Client: The target is a bacterial ABM domain-containing protein, with this sequence: MTIEYIRYVLVEHEPAALIAAYEQARVHLDMAPECLAYDLTQCDDEPNSLILRIEWTSGAAHMQGFRRGPHFPPFLAAIRAFIPEIAEMRHYRPRIVSGS

The starting design is a 93-residue minibinder: MTVEDAIELLKEIIEKLEKRTANFAKALSYAKKIEKFIIEEGMAGSPAHKTVRRLEGLLEYGIKNGTIDYELAIMFADLLLQEAEELYEKRKQ

The predicted pose of the binder on its target:
Amino acid sequence: MTIEYIRYVLVEHEPAALIAAYEQARVHLDMAPECLAYDLTQCDDEPNSLILRIEWTSGAAHMQGFRRGPHFPPFLAAIRAFIPEIAEMRHYRPRIVSGS
Amino acid sequence: MTVEDAIELLKEIIEKLEKRTANFAKALSYAKKIEKFIIEEGMAGSPAHKTVRRLEGLLEYGIKNGTIDYELAIMFADLLLQEAEELYEKRKQ
């Protein structure tokens, strides 16, 4: 499992527009078996700063499966207007330190 | 250059970035050619134009620093590729 963090720092778009776009795009993640979970979060003090967190079965499943599969084009199309305002997009190893 | 040429340049950028074997200066040269194509197509100031400018910025950072946000660069190139393929299909009709 790998965790992807995508940080948006919105300049030209309102947060509500990005949220609405992901409400439409999420079906394409729901249909992808390599996507285990996702959530979109917003910074309390900086409402234009949002993070999408996606759990993938593996980095290979994300990059070789989802990105090359049939669900990526419509997912990308749904969020395309916002992509220029992504500040960072990286994979992380999960559970280096964890608790519950 | 043609839309087919832009598609080929984008595919090469993506392949090299995915393998972590990209020459950042060469990729930047390709991105600048793609920007010129976007402008010649009447798309100055468009989302595509902003996307290629972001890709250029990452590649410029890579030339200076030896590394980039690879997944973000690939995302920008993937979006540009999808848009170029859409334009190609539209022109076939």
């Amino acid at each position: 499992m790998t965790i992807e963090y995508i940080r948006y720092v919105l300049v030209e778009h309102e947060p509500a527009a990005l949220i609405a776009a992901y409400e439409q795009a999420r079906v394409h993640l729901d249909m992808a078996p390599e996507c285990l979970a996702y959530d979109l979060t917003q910074c309390d003090d900086e409402p234009n700063s949002l993070i999408l967190r996606i759990e993938w079965t593996s980095g290979a499943a994300h990059m070789q499966g989802f990105r090359r599969g049939p669900h990526f084009p419509p997912f990308l199309a749904a969020i395309r207007a916002f992509i220029p305002e992504i500040a960072e997009m990286r994979h992380y190893r999960p559970r280096i330190v964890s608790g519950s | 250059m043609t839309v087919e040429d832009a598609i080929e340049l984008l595919k090469e950028i993506i392949e090299k970035l995915e393998k972590r074997t990209a020459n950042f200066a060469k990729a930047l040269s390709y991105a600048k050619k793609i920007e010129k194509f976007i402008i010649e197509e009447g798309m100055a100031g468009s989302p595509a134009h902003k996307t290629v400018r972001r890709l250029e910025g990452l590649l410029e950072y890579g030339i200076k620093n030896g590394t980039i946000d690879y997944e973000l660069a690939i995302m920008f190139a993937d979006l540009l590729l999808q848009e170029a393929e859409e334009l190609y299909e539209k022109r076939k009709q």

How does it sit on the target?

Consultant: All the structures and outcomes here come from a structure prediction model, not from measurement, so real binding may differ. Helix 4 of the binder supplies most of the interface. Its Leu72, Ile74, Met75, Phe76 and Leu79 cover a hydrophobic patch formed by the target's Met63, Phe72, Leu76, Ile83, Ile86 and Met89. Alongside, the binder's Arg54, Asp69 and Glu71 hydrogen-bond to the backbone of a target loop and strand. Salt bridges link binder Glu18 to target Arg68, binder Lys50 to target Glu12, binder Asp78 to target Arg67, and binder Glu83 and Glu86 to target Arg80.

Client: Taking that as the running best, what does F76V in helix 4 do?

Consultant: It is predicted to diminish binding. The binder's Phe76 rests against the target's Ile83, which the shorter valine hardly reaches. Other contacts shift too, including the loss of the salt bridge from binder Glu18 to target Arg68, so the ring may help seat the binder as a whole. Phenylalanine stays.

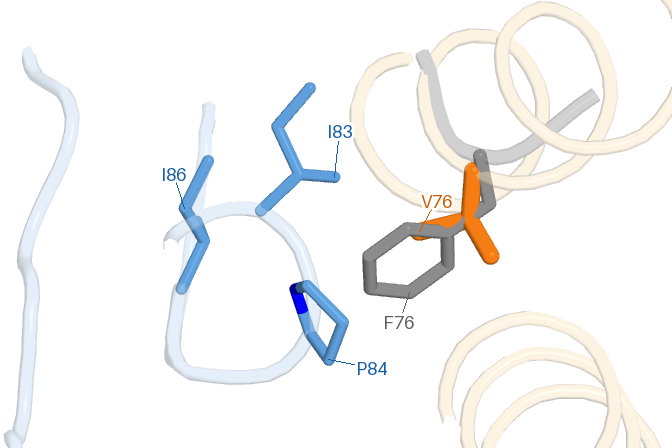
F76V near the target's Ile83, Pro84 and Ile86, with the old side chain in gray, the new one in orange and target residues in blue. Dashes in these pictures mark polar contacts in a single prediction; only those that persist from model to model count as bonds in the text.

Client: What about R54V, in helix 3?

Consultant: This mutant is far less likely to bind, by the model. The binder's Arg54 hydrogen-bonds to the backbone of Pro84 and Ile86 in a target loop and lies against that proline. With valine, the model cannot place the binder reliably, so there are no new contacts to compare. A short, beta-branched side chain may both fall short of the loop and suit the helix poorly. The starting design remains the running best.

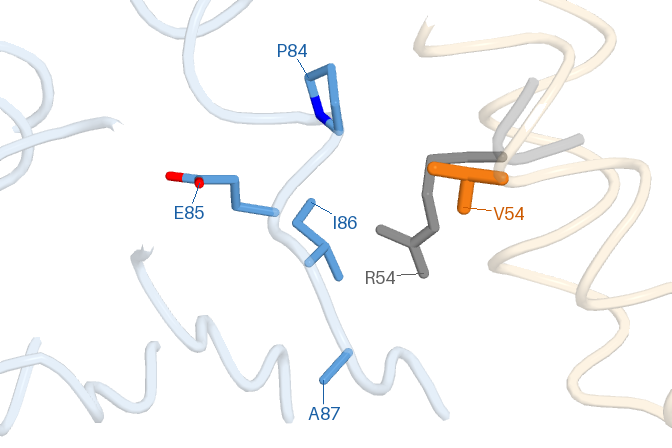
R54V beside the target's Pro84, Glu85, Ile86 and Ala87.

Client: How does E71L in helix 4 fare?

Consultant: E71L is predicted to boost binding, and this mutant becomes the running best. The binder's Glu71 lies against the target's Met89, Arg90 and His91 and hydrogen-bonds to the histidine's backbone and side chain, but it also sits near the like charge of target Glu4. Leucine gives up the hydrogen bonds, keeps the packing and reaches target Met63 as well. The gain plausibly comes from covering more hydrophobic surface while removing an awkwardly placed charge.

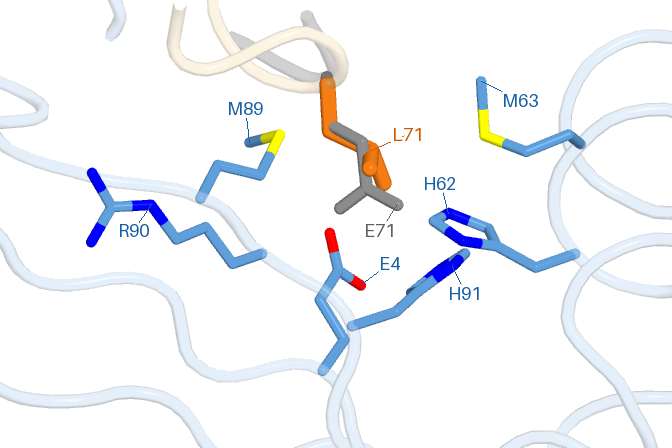
E71L among the target's Glu4, Met63, Met89, Arg90 and His91.

Client: And if that leucine becomes alanine, L71A?

Consultant: Binding is predicted to diminish. Alanine touches only the target's Met89, losing leucine's contacts with Met63, Arg90 and His91. Since both side chains are uncharged, the comparison suggests that this position needs enough bulk to fill the space. The binder keeps Leu71.

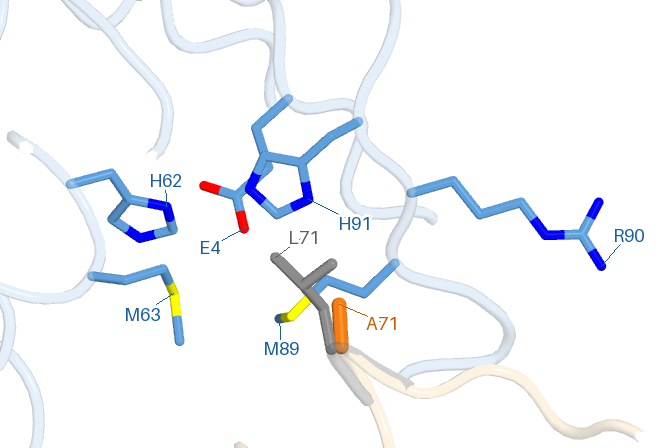
L71A with the target's Met63, Met89, Arg90 and His91 around it.

Client: Farther along helix 4, what happens with E86D?

Consultant: Predicted binding is about the same, and the substitution is not carried forward. Aspartate is one carbon shorter and only grazes the target's Arg80, where the binder's Glu86 makes a salt bridge. The binder's Gln82 picks up a hydrogen bond to that arginine, which may offset the loss.

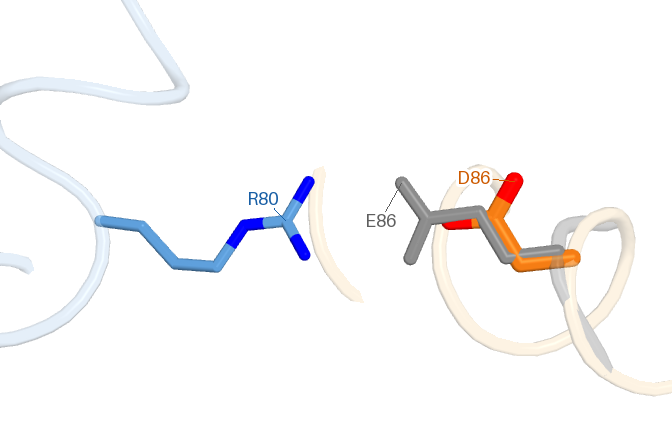
E86D next to the target's Arg80.

Client: What does the model make of E18W in helix 1?

Consultant: It finds the mutant less likely to bind. The binder's Glu18 pairs with the target's Arg68, whereas tryptophan leans on the target's Met63 and Gln64. The new packing apparently does not repay the loss of a complementary charge beside this basic stretch of target helix, so glutamate is retained.

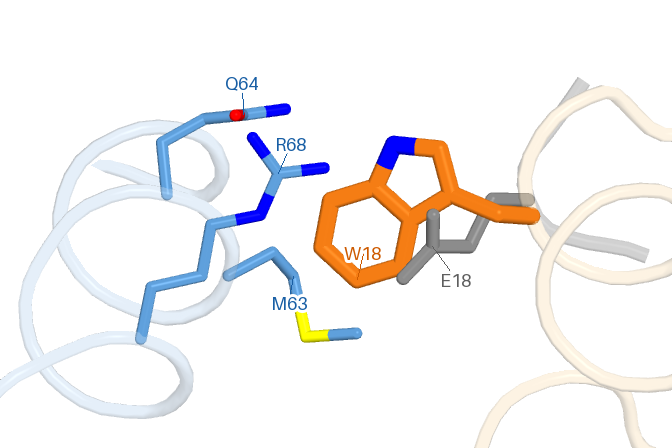
E18W near the target's Met63, Gln64 and Arg68.

Client: And E41Q, in helix 2?

Consultant: By the model, that mutant is about as likely to bind as the running best. Neither the glutamate nor its neutral counterpart makes a lasting contact with the target, which is probably why the charge matters little. The binder keeps Glu41.

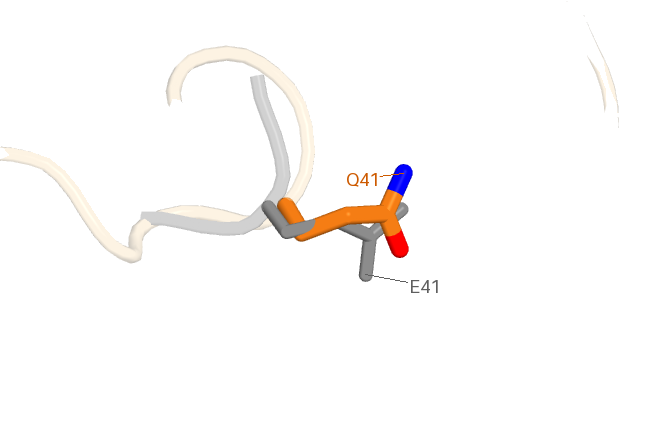
E41Q on the binder, with no target residue close enough to be drawn.

Client: D78E lengthens an acidic side chain in helix 4. What follows?

Consultant: Predicted binding hardly moves. Aspartate and glutamate each form a salt bridge with the target's Arg67, whose long, flexible side chain can presumably accommodate either length. Asp78 stays in the binder.

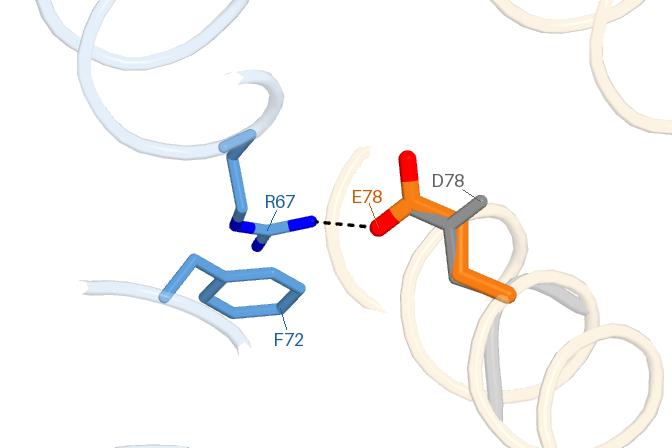
D78E beside the target's Arg67 and Phe72.

Client: What about M75L, in the same helix?

Consultant: This substitution is predicted to diminish binding. In the running best, the binder's Met75 nestles among the target's Arg67, Phe72, Ile83 and Met89. Leucine loses touch with Phe72 while holding the others. Both side chains are hydrophobic, so shape is the likely difference: methionine is longer and unbranched, and may thread into space that leucine cannot fill. Methionine is kept.

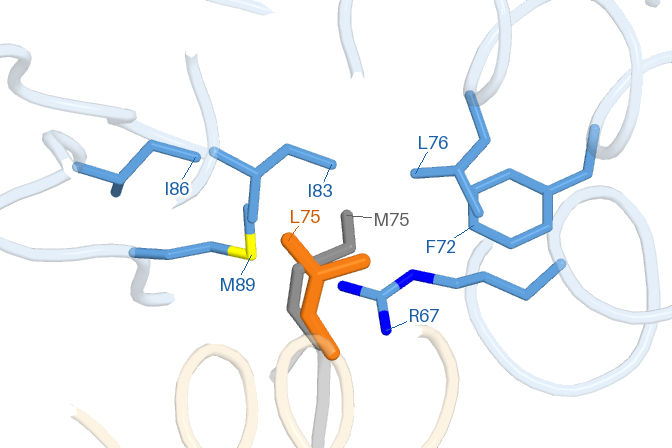
M75L among the target's Arg67, Phe72, Leu76, Ile83, Ile86 and Met89.

Client: How does E83D, also in helix 4, compare?

Consultant: It leaves predicted binding essentially level and is not adopted. Aspartate preserves the salt bridge that the binder's Glu83 makes with the target's Arg80, although the binder's Glu86 loses its own bridge to that residue. Together with E86D, this suggests that the arginine does not need both acidic partners at once.

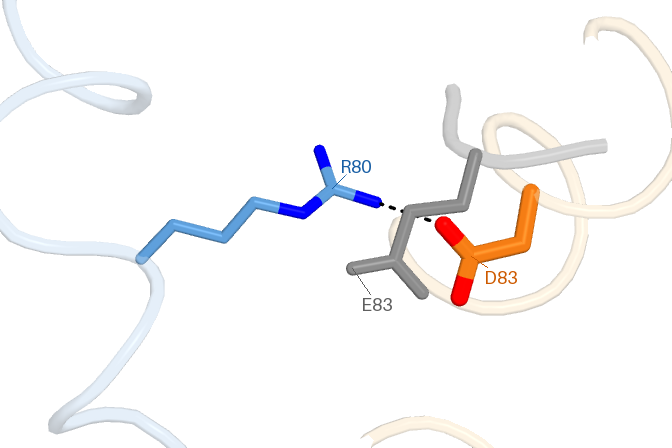
E83D facing the target's Arg80.

Client: Back in helix 3, what does R54L do?

Consultant: The mutant is about as likely to bind as the running best, by the model. Leucine cannot make arginine's hydrogen bonds to the backbone of the target's Pro84 and Ile86, but it does settle against Pro84. Elsewhere, binder Glu18 gains a salt bridge to target Arg67, and binder Leu79 parts from target Leu76. Arginine stays, though its hydrogen bonds appear replaceable.

Leucine reaches farther than valine and is more at home in a helix, which could explain the contrast with R54V. However, this mutant also carries Leu71 and the valine mutant does not, so the comparison is imperfect.

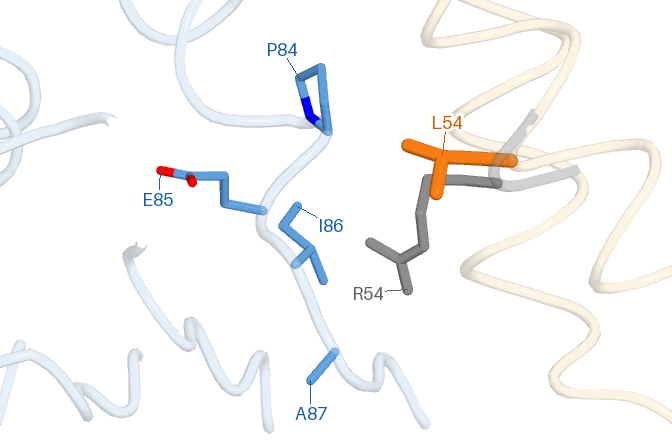
R54L alongside the target's Pro84, Glu85, Ile86 and Ala87.

Client: And T51V, a turn away in that helix?

Consultant: There is no appreciable change in predicted binding. The binder's Thr51 just brushes the target's Pro84, while valine, similar in shape but fully nonpolar, makes firmer contact. That addition seems too modest to matter, and threonine remains.

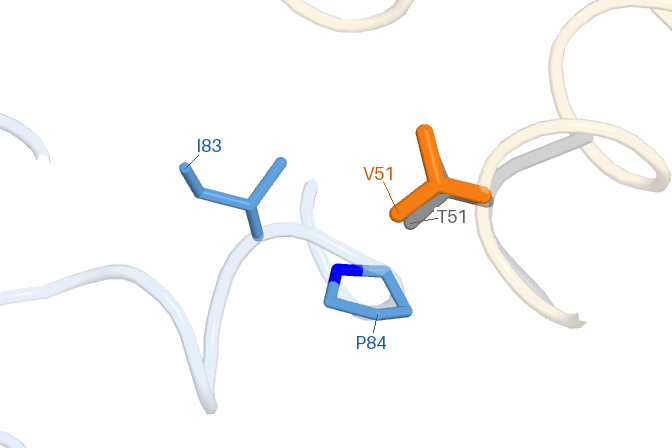
T51V near the target's Ile83 and Pro84.

Client: What comes of L9M in helix 1?

Consultant: Predicted binding holds steady. Neither leucine nor methionine engages the target consistently from here, and the binder seems to tolerate this exchange of hydrophobic residues. The running best retains Leu9.

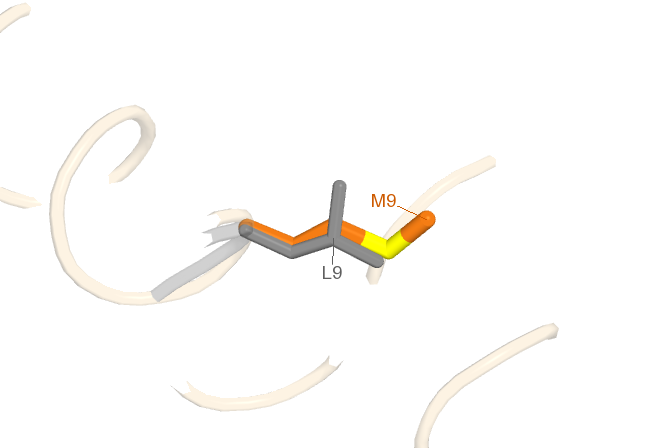
L9M on the binder, with no target residue within drawing range.

Client: D69H is in the loop before helix 4. How does it fare?

Consultant: This mutant is more likely to bind, by the model, and takes over as the running best with both His69 and Leu71. Before the substitution, the binder's Asp69 hydrogen-bonds to the backbone of the target's Met89 and forms a salt bridge with its Arg90. Histidine keeps the backbone bond and, in place of the bridge, lies against both residues.

Farther off, binder Glu18 gains a salt bridge to target Arg67, binder Pro47 meets target Ala81, and binder Met75 shifts from target Phe72 to Leu76. A ring that can both pack and hydrogen-bond may suit this strand better than a small acid does, although those wider adjustments could contribute too.

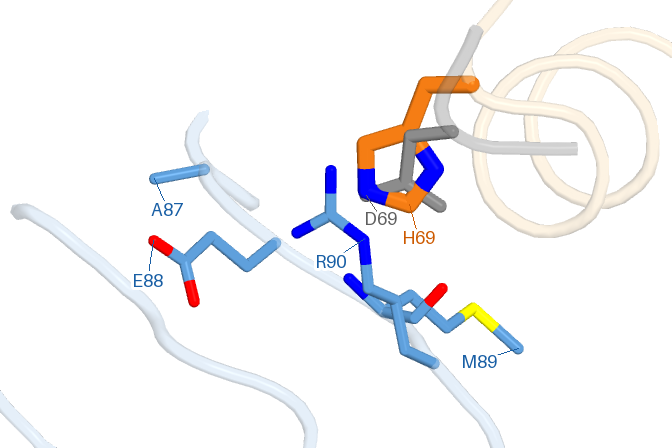
D69H against the target's Ala87, Glu88, Met89 and Arg90.

Client: With that histidine in place, what does L71E, a return to the starting residue, do?

Consultant: It is predicted to diminish binding sharply. Glutamate recovers its hydrogen bonds to the target's His91 but loses leucine's packing against Met63 and His91. Contacts also disappear between binder Glu18 and target Arg67, binder Leu72 and target Met89, and binder Met75 and target Leu76. As with E71L, the hydrogen bonds seem a poor trade for nonpolar bulk here. Leucine is carried forward.

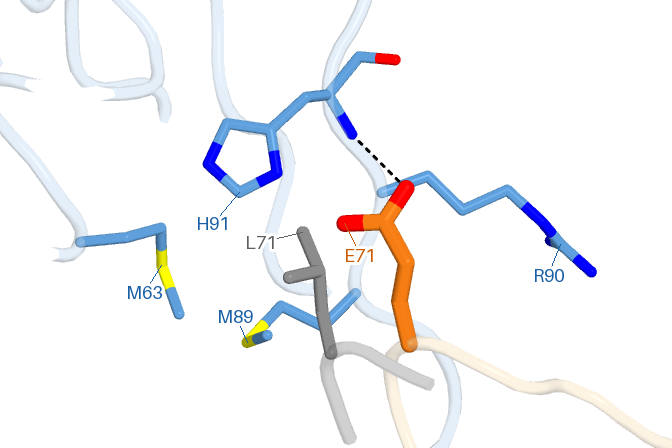
L71E amid the target's Met63, Met89, Arg90 and His91.

Client: What about R91L, near the binder's C-terminus?

Consultant: The model sees little difference in the likelihood of binding. This end of helix 4 has no stable contact with the target, whether it carries arginine or leucine, and the binder keeps Arg91.

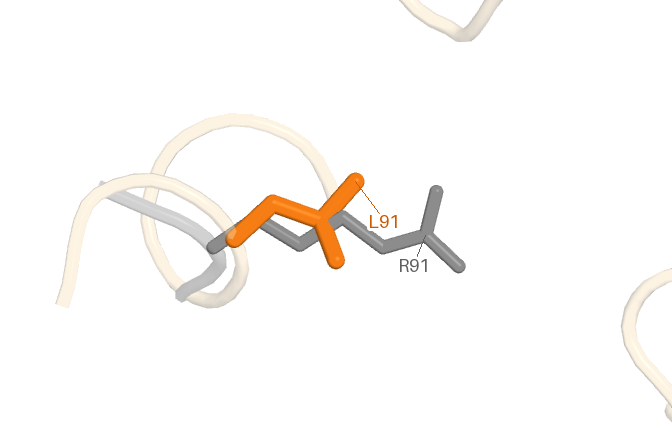
R91L on the binder, with no target residue near enough to show.

Client: And Q82M, in the middle of helix 4?

Consultant: Binding is predicted to stay much the same. The binder's Gln82 hydrogen-bonds to the backbone of the target's Pro73 and touches both that proline and Leu76. Methionine drops the hydrogen bond and lies along the target's Leu76, Ala77 and Arg80, while binder Met75 loses contact with target Leu76. The gains and losses appear to cancel, and glutamine stays.

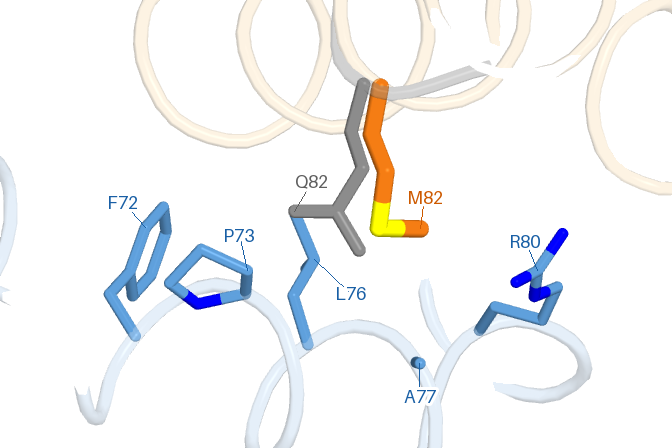
Q82M near the target's Pro73, Leu76, Ala77 and Arg80.

Client: Which design comes out best overall?

Consultant: The one carrying E71L and D69H. By the model, it is far more likely to bind than the starting design, and its interface is predicted with confidence. Its sequence is: MTVEDAIELLKEIIEKLEKRTANFAKALSYAKKIEKFIIEEGMAGSPAHKTVRRLEGLLEYGIKNGTIHYLLAIMFADLLLQEAEELYEKRKQ

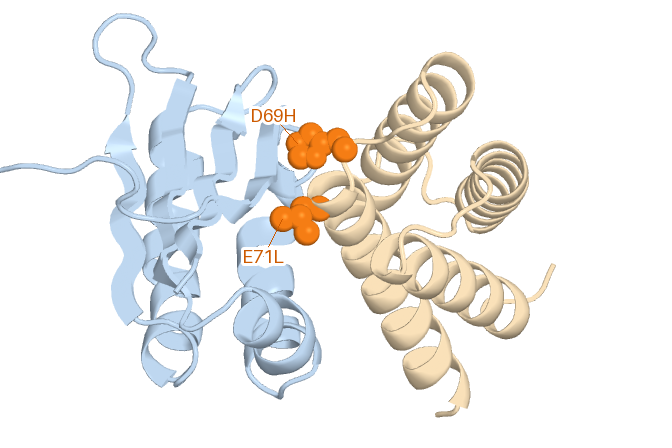
The whole final complex, with the target in pale blue, the binder in pale orange and the side chains changed by D69H and E71L as orange spheres.

Client: So what does this target want from a binder?

Consultant: The predictions favor a well-fitted hydrophobic face on helix 4. That means leucine at binder position 71, spanning the target's Met63 and its strand from Met89 to His91, a flexible methionine at 75, and a large side chain such as phenylalanine at 76 against target Ile83. In the preceding loop, they favor histidine over aspartate at 69, combining a backbone hydrogen bond with packing on that strand.

Around this core, they favor keeping an acid at binder position 18, near the target's Arg67 and Arg68. Either acid serves at binder positions 78, 83 and 86 when changed singly, and position 82 accepts glutamine or methionine. Binder position 54 appears to need a side chain that reaches the target's Pro84, as arginine and leucine do. Substitutions away from the interface make little predicted difference.

The choices to avoid in the binder, by these predictions, are glutamate or alanine at 71, valine at 54 or 76, leucine at 75 and tryptophan at 18.